# Shaping a helical minibinder against a YokE-like PH domain

The surface this binder covers is a sheet of strands with a hydrophobic centre, bordered by loops and acidic side chains. It belongs to a YokE-like PH domain-containing protein from Actinomycetes, and the 87-residue minibinder lays its second and third helices across it.

Target sequence: MGVPGIPPYEVFATDTTLLCFDGRVLEVFGFNDTHRYHVRQEPRLEFDSGRRPRMSIVTGRDYRHTFSYDPHRLDGLRALADLLARSRPEPPSL

Starting binder: QERLRREREAFLAEFERRAREAGLSEEEVRYLMSRFRELGSQFMNYFRRYIAASGNPEEVYRQMEGRMGRLMDFMIDRYKRRKAARQ

Modelled complex:
């Protein structure tokens, strides 16, 4: 019943970090800040499951924004990673 | 406990006020209120636990107010951008 059409994908990384993606813009609503990445920046998610589970949003060659995630939320976060990969503005060779 | 309930009610009223002030229709406000109640409850659960464990609960309430205000702005701004992009 969405008044604004297709609702954005929303997933919490922790109780205090929310990620949102509307098909064009990935937003990270963190504890004290908000970060935005347009799909043209080709944001990717990377996960580190070491002793302290961390995830990163990676764009370009040198940009990395890293924060904690709860392991029990990983399925939703990986779904976001897949959605981002499919939304990349790649060559229309299909 | 009682204070948290009052804060929740105040956040809902403030969010409604901000959404109307942004010029959104009644239906759009109702939609965003539903989303804020859901997303906000996740943040409130965090603060509930933090207040219970804190030696300085007044500071935690202050952090909560700041955080919920930022969430309100975030949600309204995101909605307005999505709406404008569909035009």
């Amino acid at each position: 019943m969405g008044v604004p059409g297709i609702p954005p994908y929303e997933v919490f990384a922790t109780d205090t970090t929310l990620l949102c993606f509307d098909g064009r813009v990935l937003e990270v609503f963190g504890f004290n800040d908000t970060h935005r990445y347009h799909v043209r920046q080709e944001p990717r998610l990377e996960f580190d499951s070491g002793r302290r589970p961390r995830m990163s949003i990676v764009t370009g060659r040198d940009y990395r924004h890293t924060f904690s995630y709860d392991p029990h939320r990983l399925d939703g976060l990986r779904a976001l990673a897949d959605l981002l990969a499919r939304s990349r503005p790649e060559p229309p060779s299909l | 406990q009682e204070r948290l309930r009052r804060e929740r009610e105040a956040f809902l009223a403030e969010f409604e006020r901000r959404a109307r002030e942004a010029g959104l229709s009644e239906e759009e406000v109702r939609y965003l209120m539903s989303r804020f109640r859901e997303l906000g409850s996740q943040f409130m659960n965090y603060f509930r636990r933090y207040i219970a464990a804190s030696g300085n609960p007044e500071e935690v309430y202050r952090q909560m107010e700041g955080r919920m205000g930022r969430l309100m702005d975030f949600m309204i701004d995101r909605y307005k951008r999505r709406k404008a992009a569909r035009q």

All structures and outcomes here are computed predictions about the interface, and none has been checked by experiment.

Target residues F12, L18, C20 and F29 form the centre, with E10, D15 and E27 around it. Each step modifies the best design so far and is compared with it.

## The acidic rim and its surroundings

Step 1 combines Q42I and R78P. Binder Q42 rests against target F12, while binder R78 forms a salt bridge with target E10 and touches C20. The modelled interface deteriorates sharply, leaving no reliable pose. Proline removes the charge and probably disturbs helix 3, though the two changes cannot be separated here.

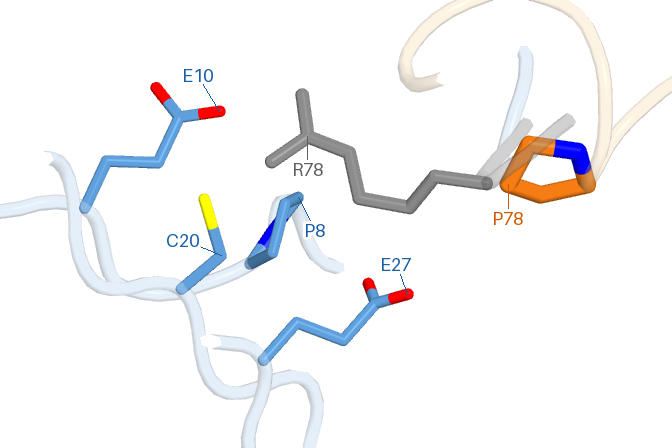
R78P overlaid on the earlier pose, with the old side chain gray, the new one orange, and target P8, E10, C20 and E27 blue. Each close-up shows one of several predicted models, with close polar atoms joined by dashes; the text follows the consensus of the predictions, so the two can differ.

Step 2 makes R78S alone, replacing the same partner of target E10 and C20. It underperforms badly in silico and cannot be placed with confidence. Losing the arginine seems costly even without a proline, perhaps because serine is neutral and too short to reach.

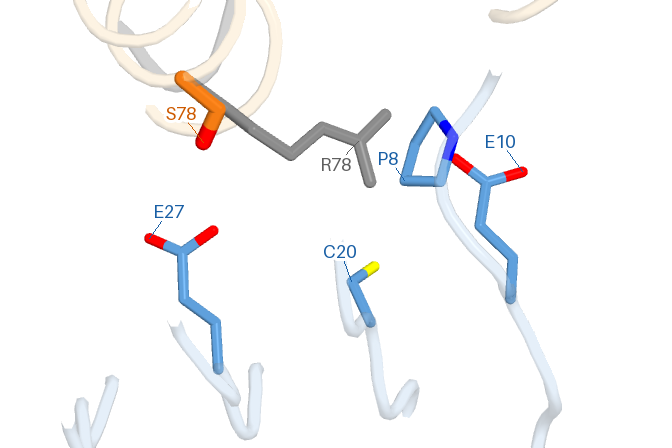
R78S on the earlier pose, near target E10 and C20.

Step 3, D77L, alters a neighbouring binder residue with no consistent target contact. The modelled interface deteriorates severely, and the docking becomes uncertain. The contacts do not explain why.

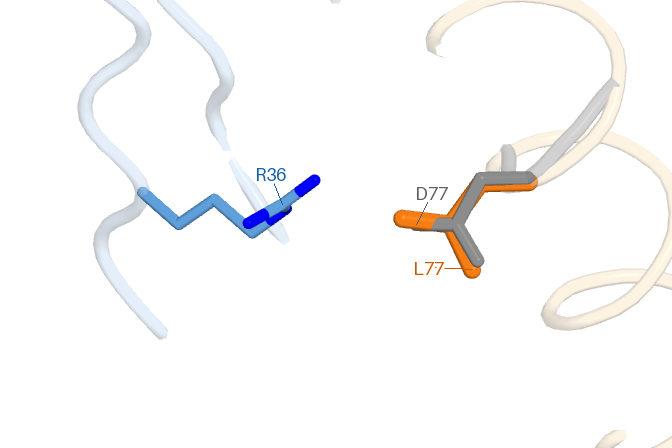
D77L superimposed on the earlier pose, with target R36.

In step 4, Y31I replaces a helix 2 tyrosine lying against target P4. The variant underperforms by a wide margin in silico, with no dependable pose. Aromatic rings stack well on proline, which a branched aliphatic side chain may not reproduce.

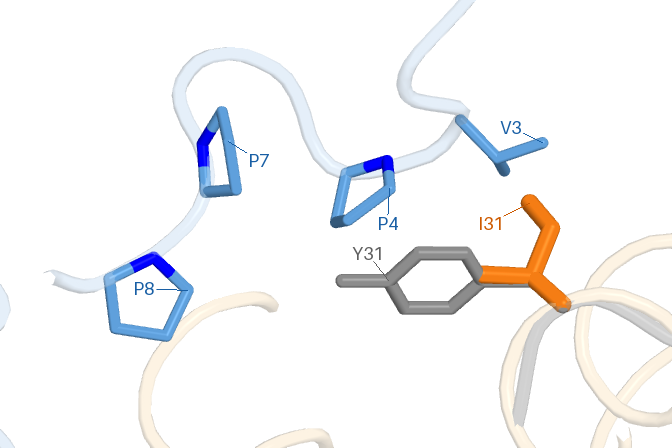
Y31I on the earlier pose, beside target V3, P4, P7 and P8.

Step 5 pairs Y46K with R78L. The tyrosine touches target D15 and T16, and the arginine bridges to target E10. A large deterioration of the modelled interface follows, and no clear placement emerges. Leucine cannot form the salt bridge, but Y46K may share the blame.

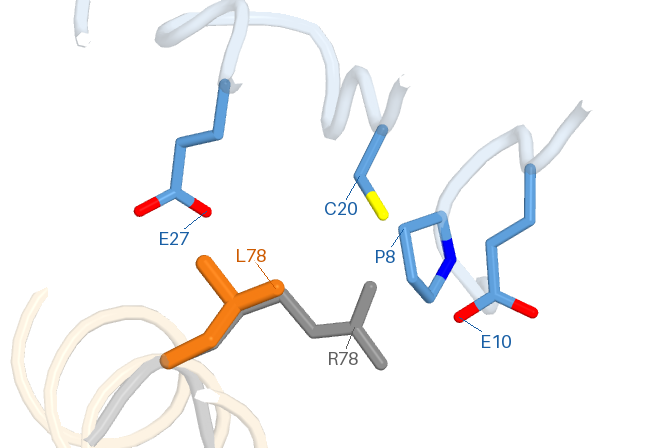
R78L overlaid on the earlier pose, near target E10 and C20.

## The hydrophobic centre and its borders

Step 6 is L71R, at a binder leucine that sits on target F29. In silico it underperforms heavily and has no trustworthy pose. A likely reason is the cost of burying a long, charged side chain against a hydrophobic patch.

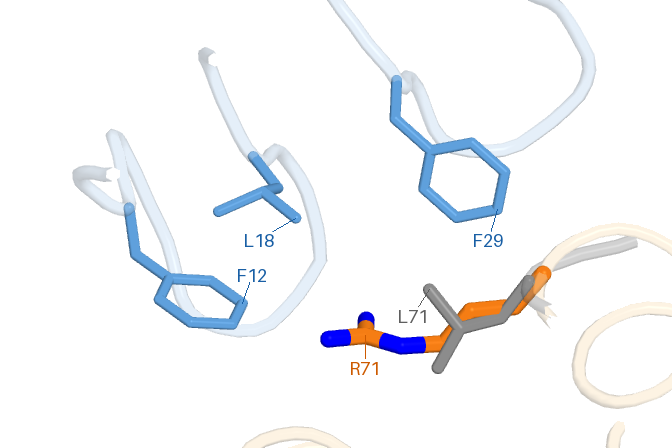
L71R on the earlier pose, facing target F12, L18 and F29.

Step 7, R78D, reverses the charge of the residue paired with target E10. The modelled interface deteriorates greatly, with no settled arrangement. Aspartate would be expected to repel E10, but since serine also fares badly, the missing long, positive side chain is the simpler explanation.

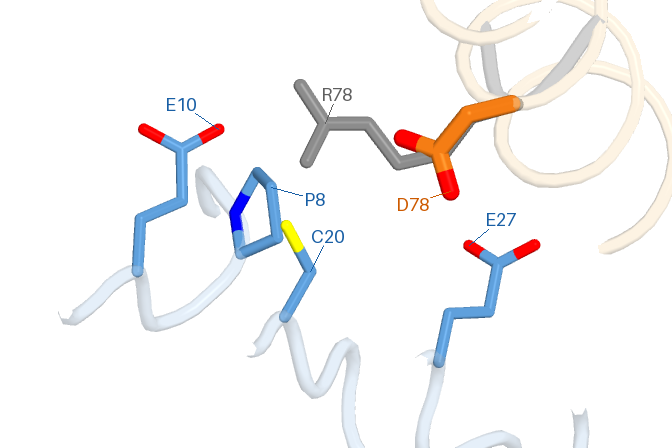
R78D superimposed on the earlier pose, with target E10, C20 and E27.

Step 8 tries Y31M at the tyrosine that meets target P4. This variant strongly underperforms in silico, and its position on the target is unresolved. Neither flexible methionine nor branched isoleucine substitutes, suggesting that the ring or its hydroxyl matters beyond hydrophobicity.

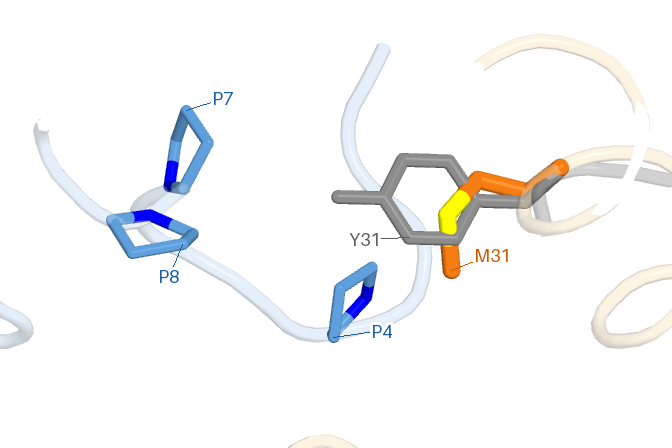
Y31M on the earlier pose, next to target P4, P7 and P8.

## Around the target's N-terminal segment

Step 9 introduces R82W. Binder R82 hydrogen bonds to the backbone of target I6 and leans on D22. The modelled interface improves, and R82W is carried forward. Tryptophan keeps the D22 contact without the hydrogen bond. Its broad ring may fit this edge better, though no new contact accounts for the gain.

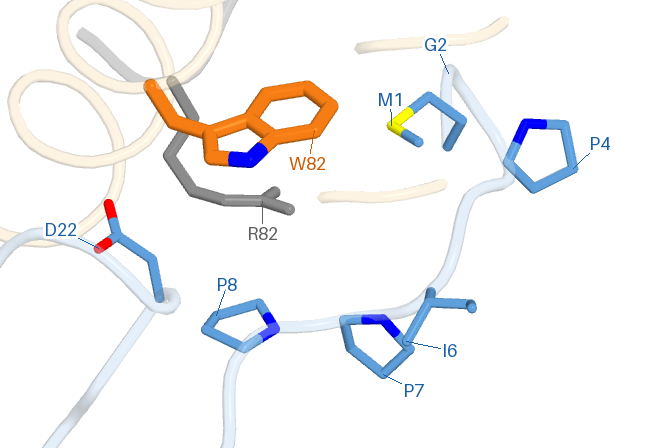
R82W among target residues including P4, I6 and D22.

Step 10 makes E27P and L71I, where the binder's own E27 touches target V3 and its L71 touches target F29. The pair underperforms the best design so far in silico. Isoleucine still meets F29, but proline only grazes target G2. Binder F43 and Y46 lose contact with target T16 and D15 respectively, and binder R70 loses a hydrogen bond to the target G30 backbone. Either change could have shifted the helices.

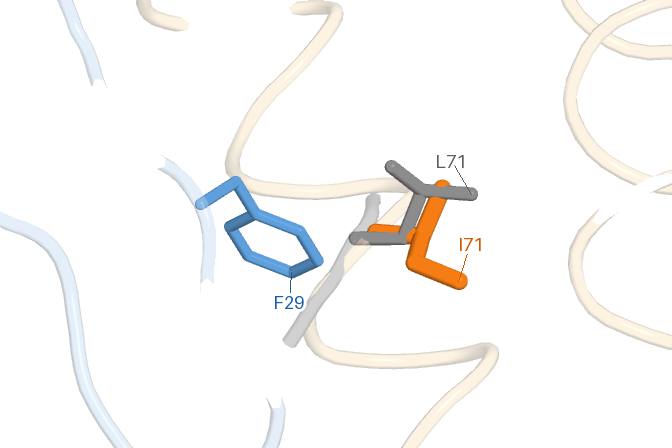
L71I beside target F29.

Step 11, E28W, puts a large ring at a binder position with no regular target partner. The modelled interface deteriorates markedly. Tryptophan reaches target V3 and P4, but binder R67 and R70 lose hydrogen bonds to the target backbone at F31 and D33 respectively. New packing at one end may pull the binder out of register at the other.

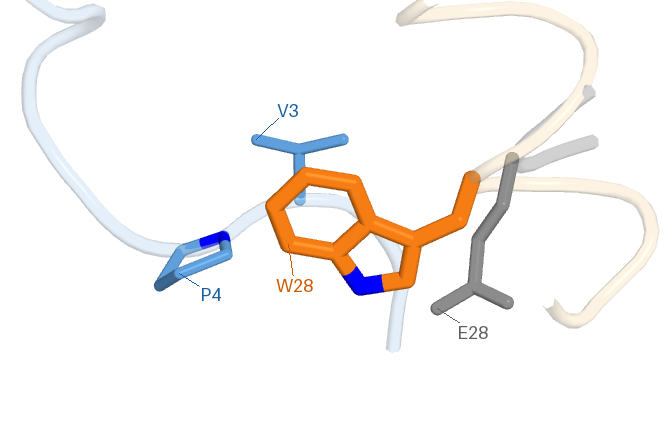
E28W with target V3 and P4.

## The aromatic patch and neighbouring loops

Step 12 is Q42F, at the glutamine resting on target F12. The result underperforms in silico. Phenylalanine touches the same residue, so the contacts offer no clear cause, although this border position may suit a polar side chain.

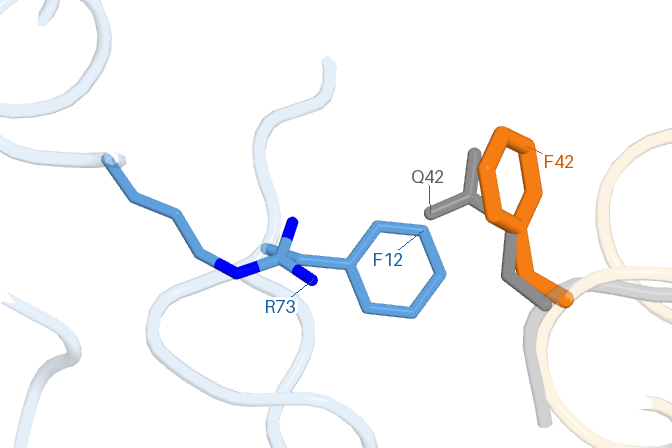
Q42F near target F12 and R73.

In step 13, R67M replaces an arginine that hydrogen bonds to the target backbone at T16, G30 and F31 and lies against F29 and F31. The variant outperforms the best design so far in silico, so R67M joins R82W. Methionine nestles against target T16, F29 and F31, while binder F47 gains contact with target F31 and binder R70 with target D33. A flexible, nonpolar side chain probably suits this aromatic niche better than a partly buried charge.

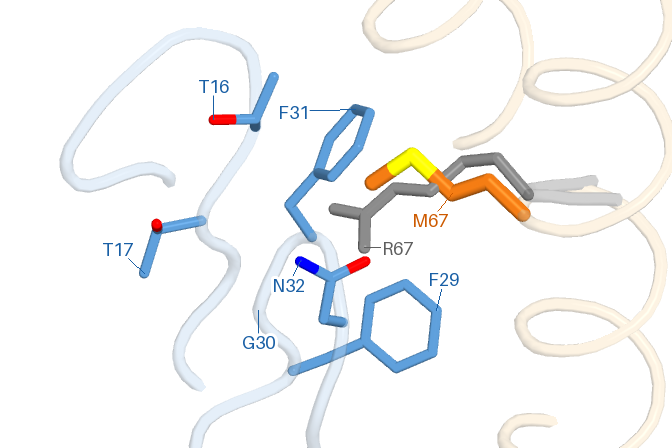
R67M surrounded by target T16, F29, G30 and F31.

Step 14 brings together Q1S and F43P. Binder Q1 has no lasting target contact, whereas F43 touches target F12, T16 and F29. The modelled interface improves, and both changes are kept. Proline touches only F12, but binder Q42 now reaches target D15 and hydrogen bonds to target R73. Proline usually strains a helix, yet here it may let helix 2 settle differently. Binder S1 still has no steady contact, although neither change is tested alone.

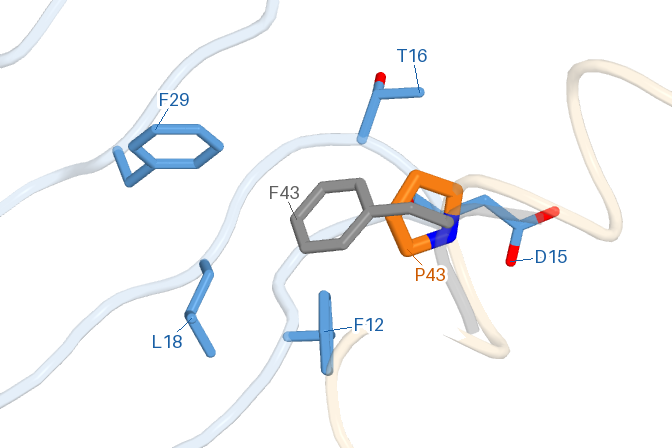
F43P with target F12, D15, T16, L18 and F29.

Step 15 combines R70L and F74V. Binder R70 lies along target F29, N32 and D33, hydrogen bonding to T34 and the backbone of G30, F31 and D33. Binder F74 covers target C20, E27, F29 and T34. The modelled interface deteriorates drastically, and no credible pose remains. Leucine cannot supply those hydrogen bonds and valine covers far less surface, so either loss could be responsible.

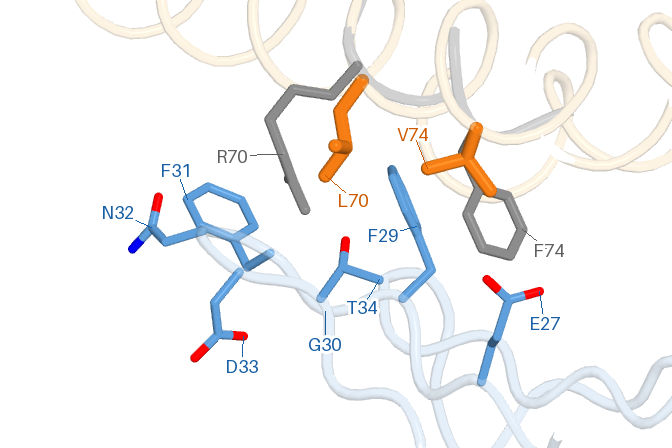
R70L and F74V on the earlier pose, with target E27 and F29 through T34.

## The polar edge along helix 2

Step 16, R35N, shortens another binder arginine that forms a salt bridge with target E10. The modelled interface is essentially unchanged in quality, and the change is not kept. Asparagine only brushes E10. This bridge appears dispensable, perhaps because binder R78 is still there to pair with the glutamate.

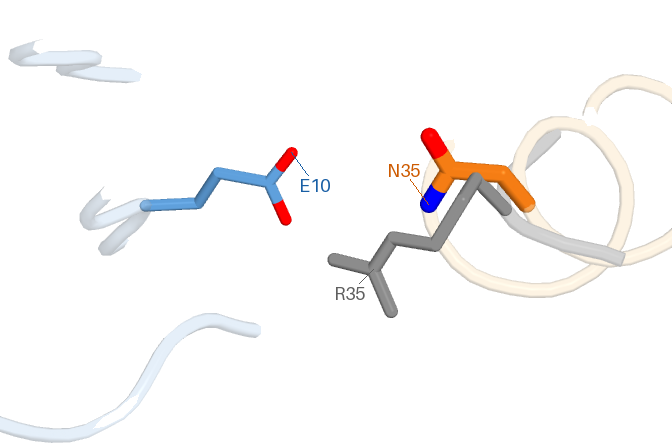
R35N opposite target E10.

Step 17 makes Y46T, at a tyrosine now touching target T16 and F31. The variant performs about equally in silico, so tyrosine stays. Threonine keeps the T16 contact and hydrogen bonds to target D15, which may offset the lost aromatic packing.

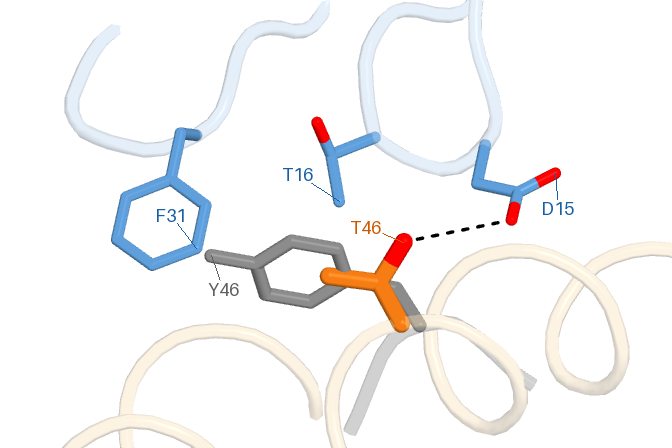
Y46T beside target D15, T16 and F31.

## What this surface asks of a binder

The best design overall carries Q1S, F43P, R67M and R82W. It far outperforms the start in silico, and its interface is predicted with confidence.

Final binder: SERLRREREAFLAEFERRAREAGLSEEEVRYLMSRFRELGSQPMNYFRRYIAASGNPEEVYRQMEGMMGRLMDFMIDRYKRWKAARQ

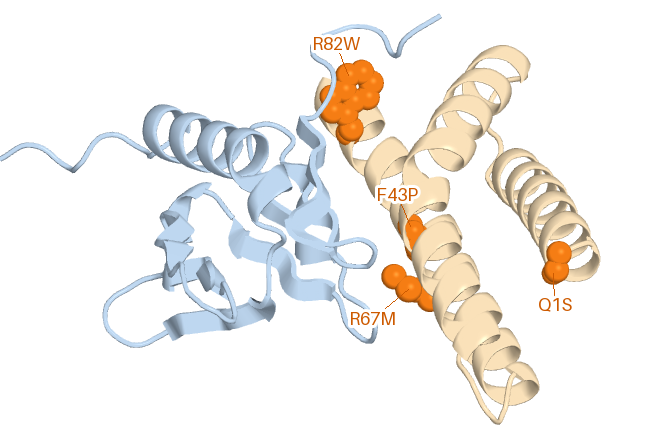
The whole final complex, with the target pale blue, the binder pale orange, and side chains that differ from the start as orange spheres.

The predictions favor nonpolar coverage of the centre: binder L39 and P43 on target F12, and binder M67, L71 and F74 around target F29. Binder F47 and M67 also cover target F31.

Around that core, they favor long polar side chains. Binder R78 pairs with target E10, and every variant lacking it fares much worse. Binder R70 hydrogen bonds along the target's G30 to T34 stretch, though it is only changed together with F74, and binder Q42 reaches target R73. Binder R49 and R81 add salt bridges to target D15 and E27, whose importance is untested. Tyrosine at binder position 31 and tryptophan at 82 are preferred where tested, although neither holds a steady contact in the final model. Binder positions 35 and 46 tolerate the smaller polar residues tried.

The predictions argue against placing a charge at binder position 71, replacing R78, or adding hydrophobic bulk indiscriminately, as with E28W, Q42F and D77L. A new contact is best judged by what happens across the rest of the modelled interface.